Interviewer: What surface of the target does this binder cover?

Designer: The target is a cupin type-2 domain-containing protein. The starting nanobody covers several strands and an acidic loop, a patch that mixes charged side chains with small hydrophobic ones. All structures and binding changes here are computed, and none is confirmed by measurement.

Interviewer: The target sequence is: MNFETYKINEGKIIIAYSDENISIGYLEVNPGMEFKKHNRPCPETLYQIKGTATMVLFDENDGPKEVVLNEGDEIEIPPKQFHIHANRGSKPAVTMWKAKGNIIDILNAIRESSKK

The starting nanobody, our first working design, is: QVQLQESGGGLVQAGGSLTLSCAVSGLISSINSMGWFRQAPGKEREFVAAIFLGSGNTYYTDSVKGRFTISRDNAKNTVFLQMNSLKPEDTAVYYCAAELKGKGLKDEGAKGYAYWGQGTQVTVSS

Computed backbone of the complex, before any changes:
Amino acid sequence: MNFETYKINEGKIIIAYSDENISIGYLEVNPGMEFKKHNRPCPETLYQIKGTATMVLFDENDGPKEVVLNEGDEIEIPPKQFHIHANRGSKPAVTMWKAKGNIIDILNAIRESSKK
Amino acid sequence: QVQLQESGGGLVQAGGSLTLSCAVSGLISSINSMGWFRQAPGKEREFVAAIFLGSGNTYYTDSVKGRFTISRDNAKNTVFLQMNSLKPEDTAVYYCAAELKGKGLKDEGAKGYAYWGQGTQVTVSS
């Protein structure tokens, strides 16, 4: 089974399934790299599959929080909460993401800007 | 137990500079990050800058990026906020704060900053 995959400098964005209600995929982050600060219009659940990820979560008044996801850890990111998805380790990190809502426009922007 | 004491506040003309200091004492090994916050009269306290002591990573609110720099001196257990190109809207009481270390997601329950200094007034005149 081959998933739709986009390589970028920070790693790989993998789309396993997507429709207007739910999108599921994987984010591979190369050692020492991070995906820039962003948010989503819907809740997003992250499951740490391989290696360690550091999430930097931003609250408007309470400043940043760094949260480490070890293999098997799970975190839910509320709609519109800004965050950074980083790999501060020495080996590749793989996180499964599940967006409970419509992010087709975001995925289409990735498709237009990136190629397999 | 952690104690925080700010210093370096004062009156400065617009375009000027100030350096705030935060002396940290007590159980310093328990600290995960240090932050600077500010509160103007009649407004909610807002985040200004933070430094994570393990990684050295720094973060800033957008309105101060490029003008403010947070740093630390581990030998003296002191955290600094260098404030350049000051504007009247930077006028506020500035607070130093400490976030304690947690252990994974389950130990993150002590959200936010647990220890606070008493504050130091910064006034920027036009």

Numbering runs sequentially along each chain, with no antibody scheme. Where do they meet?

Designer: The binder's framework residues F37, E44 and F47 meet the target from N61 to P64. CDR2 lies over the target's P64, K65 and E66 and reaches R88, while CDR3 touches V67, L69 and D73. Changes are always in the binder, and the partners we name are on the target.

Interviewer: Take F52W/N57H/L105T. In CDR2, F52 rests on the target's P64, K65 and E66, and N57 grazes E66 and R88. In CDR3, L105 lies against V67, L69 and D73. Would ordering this give me a better binder?

Designer: No, an equivalent one is predicted, so the working design stays. W52 keeps the old contacts and adds a hydrogen bond to E66, H57 leans on R88, and T105 has no lasting partner. Gains in CDR2 may offset the loss in CDR3.

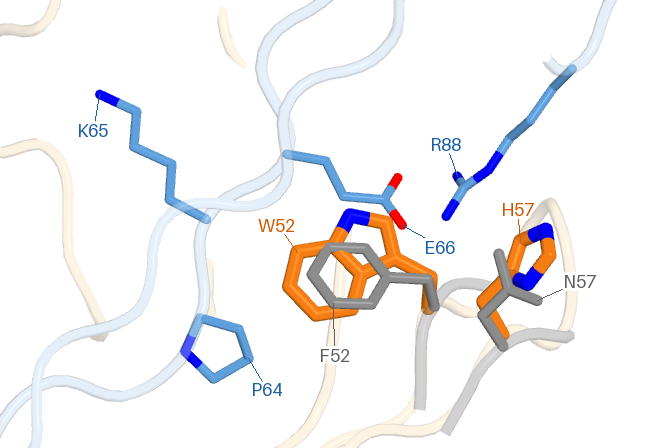
F52W and N57H beside the target's P64, K65, E66 and R88, with old side chains gray, new ones orange and target residues blue. Here and below, any dashes link polar atoms that lie close in one sampled model; a bond that most other predictions lack is treated as absent in the text.

Interviewer: S55Q/N57P/L105I changes the same leucine and two CDR2 residues that only brush E66 and R88. True or false: it weakens binding.

Designer: True, predicted binding is far weaker. The mutant has no reliable placement on the target, so its contacts are unknown. Proline restricts the backbone and could distort CDR2.

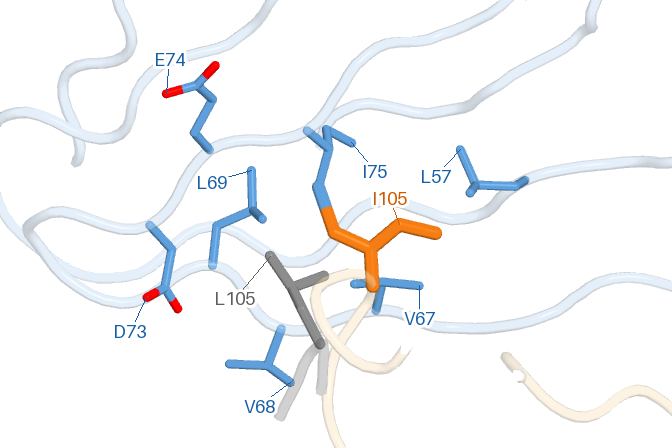
L105I with the target's V67, L69, D73 and nearby residues.

Interviewer: In F52Y/E108D/G112M, F52 sits on P64 through E66, while CDR3's E108 skims K65 and V67 and G112 skims K65. Does it raise, lower or preserve binding?

Designer: It lowers predicted binding, and the docking is uncertain. Methionine may crowd a spot suited to glycine, but I cannot separate that from the added hydroxyl or the shorter acid.

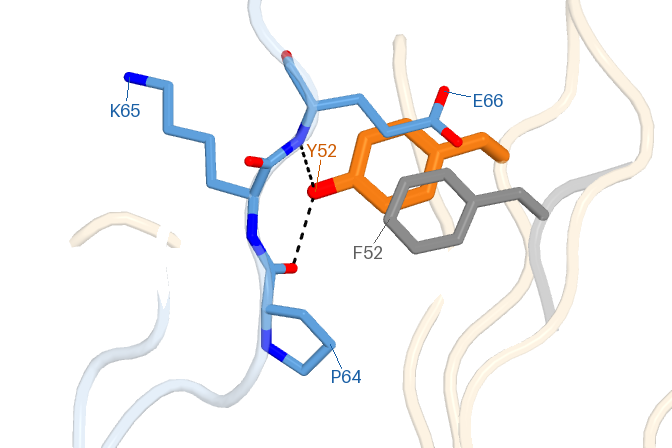
F52Y beside the target's P64, K65 and E66.

Interviewer: F52K/E108N/G112W alters those same residues around K65. Would that be a better binder to order?

Designer: No, a far worse one is expected, with no dependable binding arrangement. Lysine at 52 could be repelled by the target's K65, and tryptophan at 112 demands much more room than glycine.

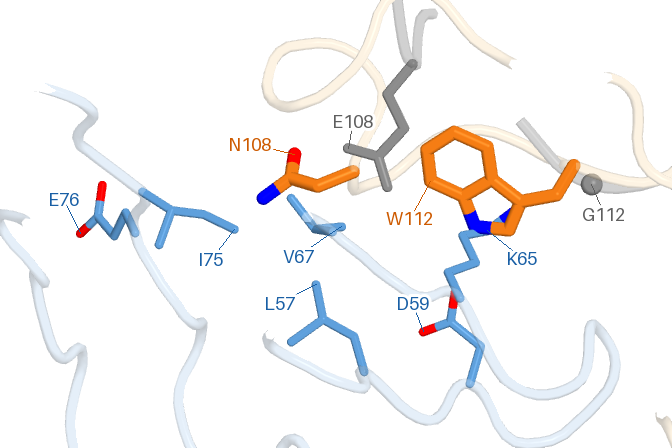
E108N and G112W near the target's D59, K65, V67 and I75.

Interviewer: F52L/L105F/E108Q changes the ring on P64 through E66, the leucine on V67, L69 and D73, and the glutamate grazing K65 and V67. True or false: binding weakens.

Designer: False, it is predicted to strengthen, and this becomes the working design. L52 keeps K65 and E66, and F105 keeps the leucine's partners. Q108 rests on V67 and makes a backbone hydrogen bond to K65. Elsewhere, the binder's S55 hydrogen-bonds to E66, and its F37 meets N61 and G63. Shedding a negative charge may suit this acidic surface, though the three changes share the credit.

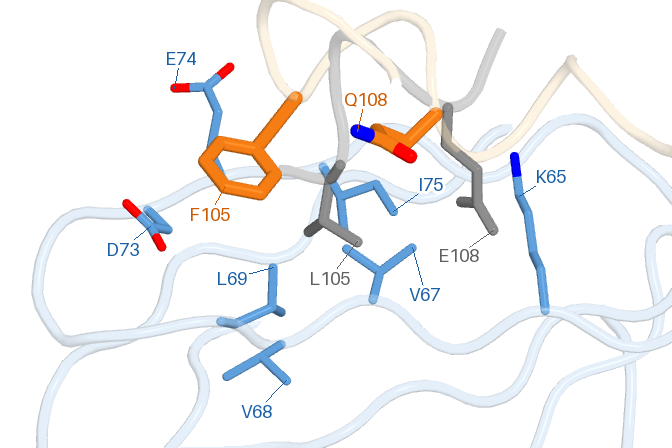
L105F and E108Q with the target's K65, V67, L69 and D73.

Interviewer: Now N32R/Y59F/Y113K. N32 in CDR1 brushes K65 and E66. Y59 in CDR2 covers V56 and P64 and hydrogen-bonds to E66 and R88. Y113 in CDR3 covers G63 and P64, bonding to P64's backbone and, through its own backbone, to D59. Is binding raised, lowered or preserved?

Designer: Lowered sharply in the prediction, with no clear docking. Phenylalanine lacks Y59's hydrogen-bonding hydroxyl, and lysine lacks Y113's flat ring, so two likely anchors are disturbed together.

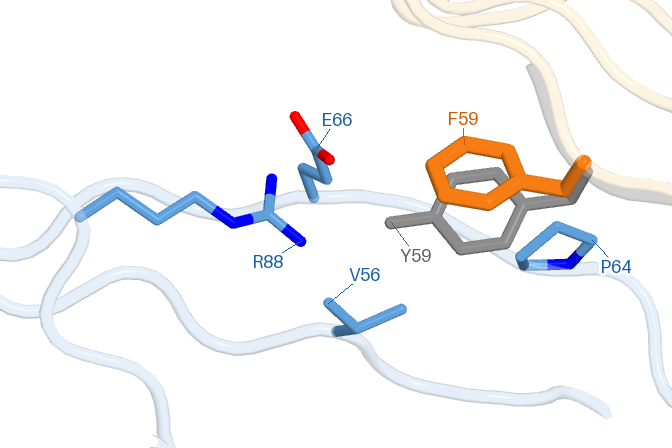
Y59F among the target's V56, P64, E66 and R88.

Interviewer: In S55N/K106L/K111Y, S55 hydrogen-bonds to E66, K106 forms a salt bridge with E74, and K111 has a backbone hydrogen bond to K65. Should I order it for better binding?

Designer: No, it is predicted to be much worse, and its position is unresolved. Leucine cannot make the salt bridge, and losing two CDR3 lysines probably reduces attraction to the acidic target.

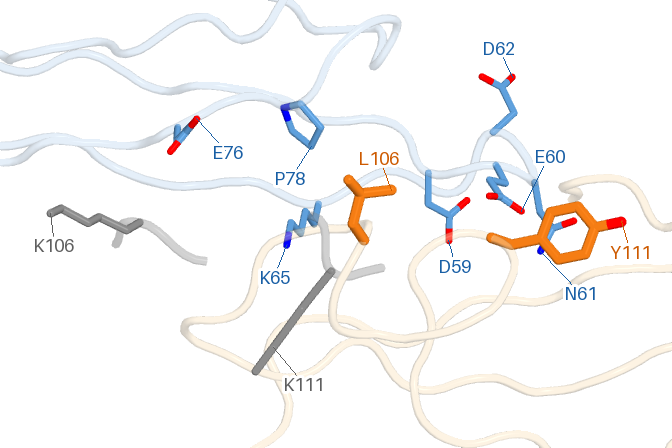
K111Y and K106L with target residues including D59, D62, K65 and E76.

Interviewer: Consider L52I/N57F/E99S. L52 touches K65 and E66, N57 now hydrogen-bonds to E66, and CDR3's E99 forms a salt bridge with K65. True or false: this binds more weakly.

Designer: False, predicted binding is far stronger, making this the working design. I52 keeps both partners, F57 lies against R88, and S99 only skims K65. In CDR1, N32 gains contact with K65 and bonds to E66's backbone, while S33 bonds to P64's backbone. F105 leaves V67 and now sits on T45, E74, I75 and E76. An aromatic ring suits arginine's flat charged group, and the smaller serine may let CDR1 approach, outweighing the lost salt bridge. Both are inferences.

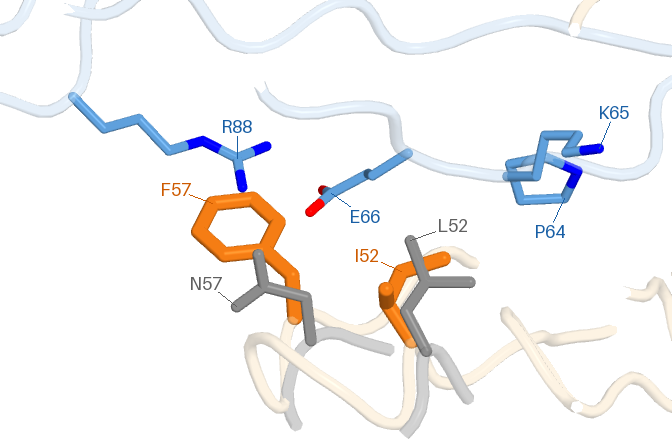
L52I and N57F beside the target's P64, K65, E66 and R88.

Interviewer: I52V/A110Y/Y113E changes the isoleucine on K65 and E66, a CDR3 alanine on P78, and the tyrosine over G63 and P64. Which way does binding go?

Designer: Steeply down, by the prediction, with no trustworthy placement. Glutamate at 113 removes the ring and brings negative charge near the target's D59, which is one plausible cause.

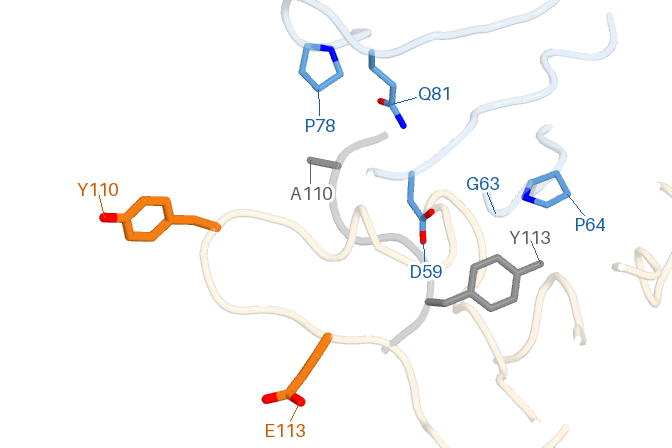
Y113E and A110Y near the target's D59, G63, P64, P78 and Q81.

Interviewer: With N32Y/F57N/F105K, we change N32 on K65 and E66's backbone, F57 on R88, and F105 on T45 and E74 through E76. Would I be ordering a better binder?

Designer: No, a much worse one is predicted, and it shifts on the target. Y32 keeps its contacts, N57 bonds to E66, and K105 finds no stable partner. The binder's K106 gains a salt bridge with D73, but S33 loses its bond to P64 and I52 leaves K65. Removing both phenylalanines probably loosens the fit.

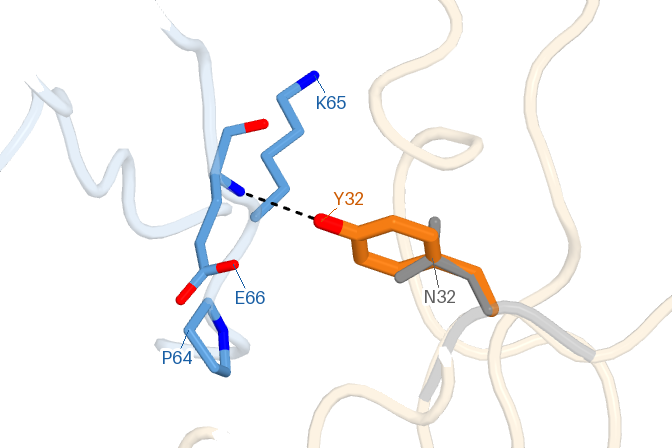
N32Y beside the target's P64, K65 and E66.

Interviewer: In S55P/F57M/D107L, S55 bonds to E66, F57 rests on R88, and CDR3's D107 has only faint contact with K65. True or false: binding gets weaker.

Designer: True, it is expected to be far weaker, and the docking is ambiguous. Proline cannot supply serine's hydrogen bond, and methionine offers R88 no aromatic face, so CDR2 may lose both holds.

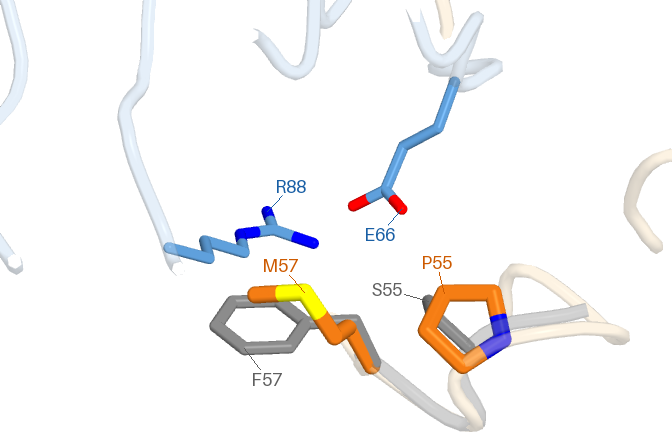
S55P and F57M with the target's E66 and R88.

Interviewer: F105L/D107E/A110E stays within CDR3, where F105 covers T45 and E74 through E76, D107 grazes K65, and A110 touches P78. Raised, lowered or preserved?

Designer: Predicted binding is greatly lowered, with no settled placement. Leucine may cover less of the patch that F105 now occupies, and glutamate at 110 puts charge where a small nonpolar group met proline.

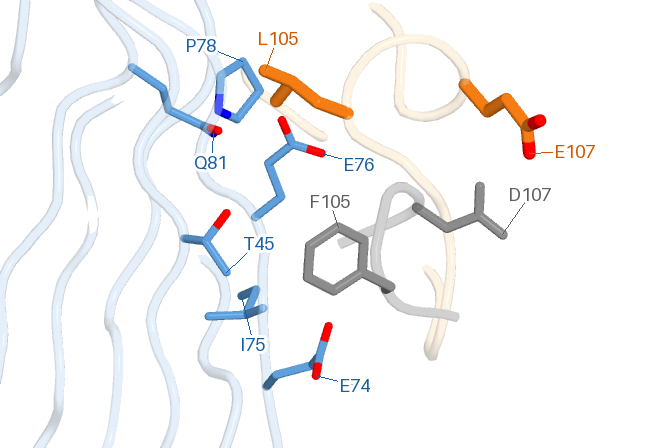
F105L and D107E near the target's T45, E74, I75, E76, P78 and Q81.

Interviewer: I52H/F105H/Y113N changes the residues on K65 and E66, on the patch around I75, and on G63 and P64. Is it a better binder to order?

Designer: No, the prediction is far worse and leaves the contacts uncertain. Three largely hydrophobic side chains become more polar together, which probably makes them less favorable to bury.

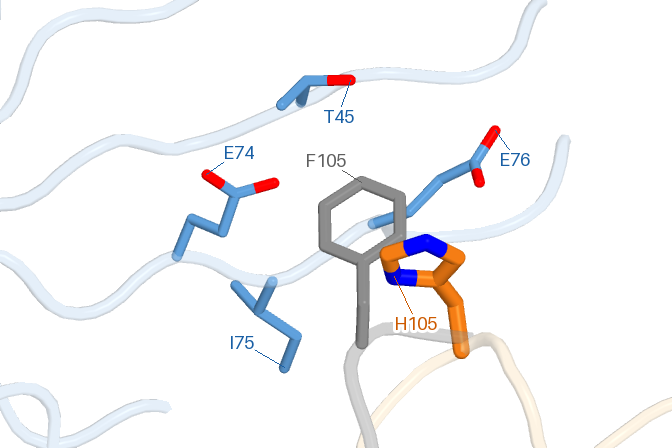
F105H with the target's T45, E74, I75 and E76.

Interviewer: In S33G/G112N/Y113W, S33 bonds to P64's backbone, G112 now brushes D59, and Y113 covers G63 and P64. True or false: the mutant is weaker.

Designer: True, much weaker as modelled, with no convincing docking. Tryptophan is aromatic, but it is larger and lacks tyrosine's hydroxyl. Removing the serine side chain or enlarging the glycine could also be responsible.

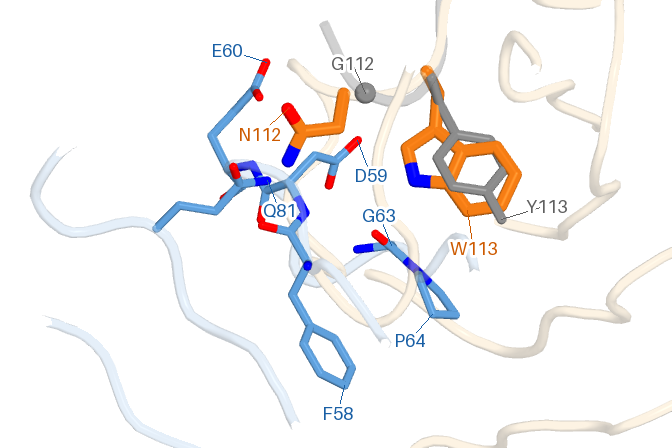
Y113W and G112N near the target's D59, G63, P64 and Q81.

Interviewer: I52F/F57N/F105R changes I52 on K65 and E66, F57 on R88, and F105 around I75. Does binding rise, fall or hold?

Designer: It is predicted to fall a long way, and the binder moves. F52 touches P64 through E66, but N57 only skims E66 and R88, and R105 just reaches V68 and N70. The binder's N32 and S33 lose their backbone partners. As with lysine, a positive charge at 105 seems a poor substitute for the ring despite the nearby glutamates, though both mutants also lack F57.

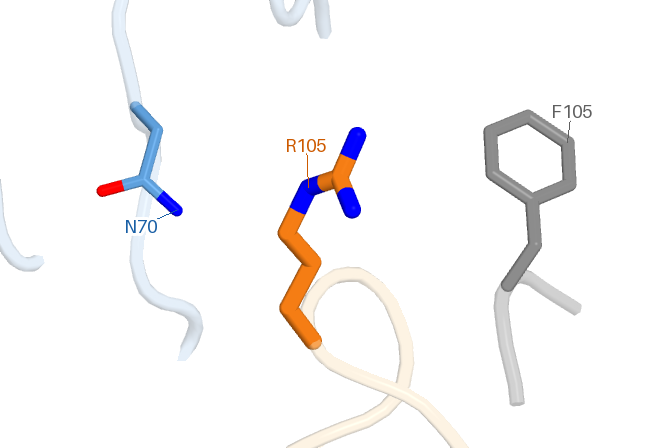
F105R with the target's N70.

Interviewer: F105Y/G109V/Y113D changes F105 around I75, G109 with its backbone hydrogen bond to Q81, and Y113 over G63 and P64. Would ordering it improve on the working design?

Designer: No, far worse binding is predicted, without a reliable placement. Valine may strain the loop at 109, and aspartate at 113 may repel the target's D59. That leaves the effect of tyrosine at 105 unknown.

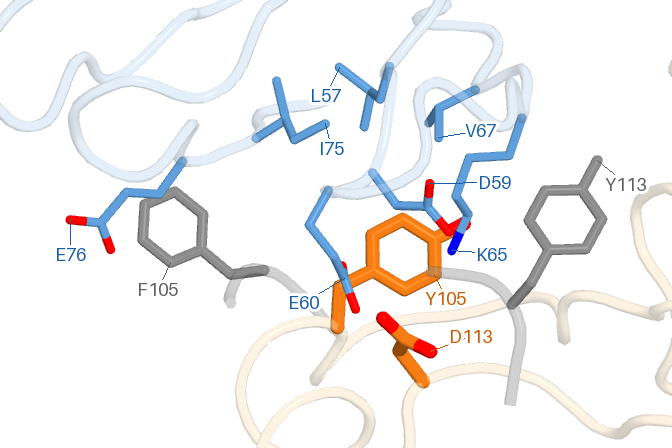
F105Y and Y113D near the target's D59, K65, I75 and E76.

Interviewer: In N32Q/S55N/A110Y, N32 touches K65 and bonds to E66's backbone, S55 bonds to E66, and A110 rests on P78. True or false: binding weakens.

Designer: True, it is predicted to weaken greatly. Yet Q32 and N55 keep those hydrogen bonds, and the binder's F47 gains a backbone bond with N61. Y110 lies on the target's L57, F58, D59 and K65 instead of P78, and I52 loses K65. The large ring may disturb the fit, but the contacts do not explain so large a drop.

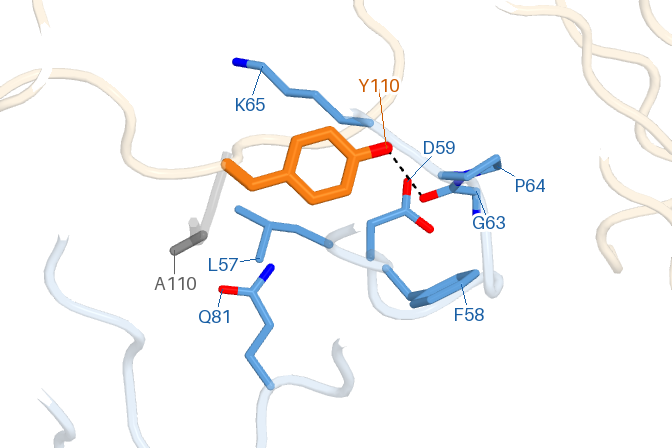
A110Y among the target's L57, F58, D59 and K65.

Interviewer: Which design comes out best overall?

Designer: The one carrying F52I/N57F/E99S/L105F/E108Q. It is predicted to bind far better than the start, with moderate confidence in the modelled interface.

Its sequence is: QVQLQESGGGLVQAGGSLTLSCAVSGLISSINSMGWFRQAPGKEREFVAAIILGSGFTYYTDSVKGRFTISRDNAKNTVFLQMNSLKPEDTAVYYCAASLKGKGFKDQGAKGYAYWGQGTQVTVSS

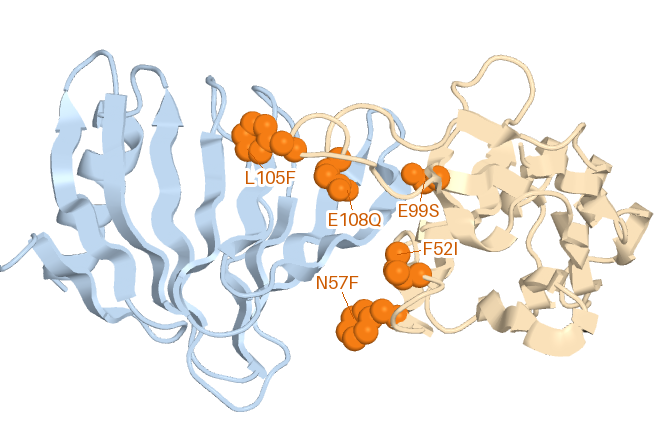
The whole final complex, with the target pale blue, the binder pale orange and side chains that differ from the start as orange spheres.

Interviewer: So what does this target want from a binder?

Designer: The predictions favor a close fit around the target's G63 through E66. The binder's F37, F47, A50, Y59 and Y113 cover the loop and P64, with both tyrosines also hydrogen-bonding. Isoleucine at 52 lies on K65 and E66, and small polar residues at 32, 33 and 55 add hydrogen bonds. On the flanks, they favor phenylalanine at 57 against R88 and at 105 against the I75 patch, along with neutral residues at 99 and 108.

They disfavor mutants that replace Y113, put proline in CDR2, strip CDR3's lysines, place charge at 105, or enlarge G109, A110 or G112. Every mutant carries three changes, so these preferences are firmer for the combinations than for any single position.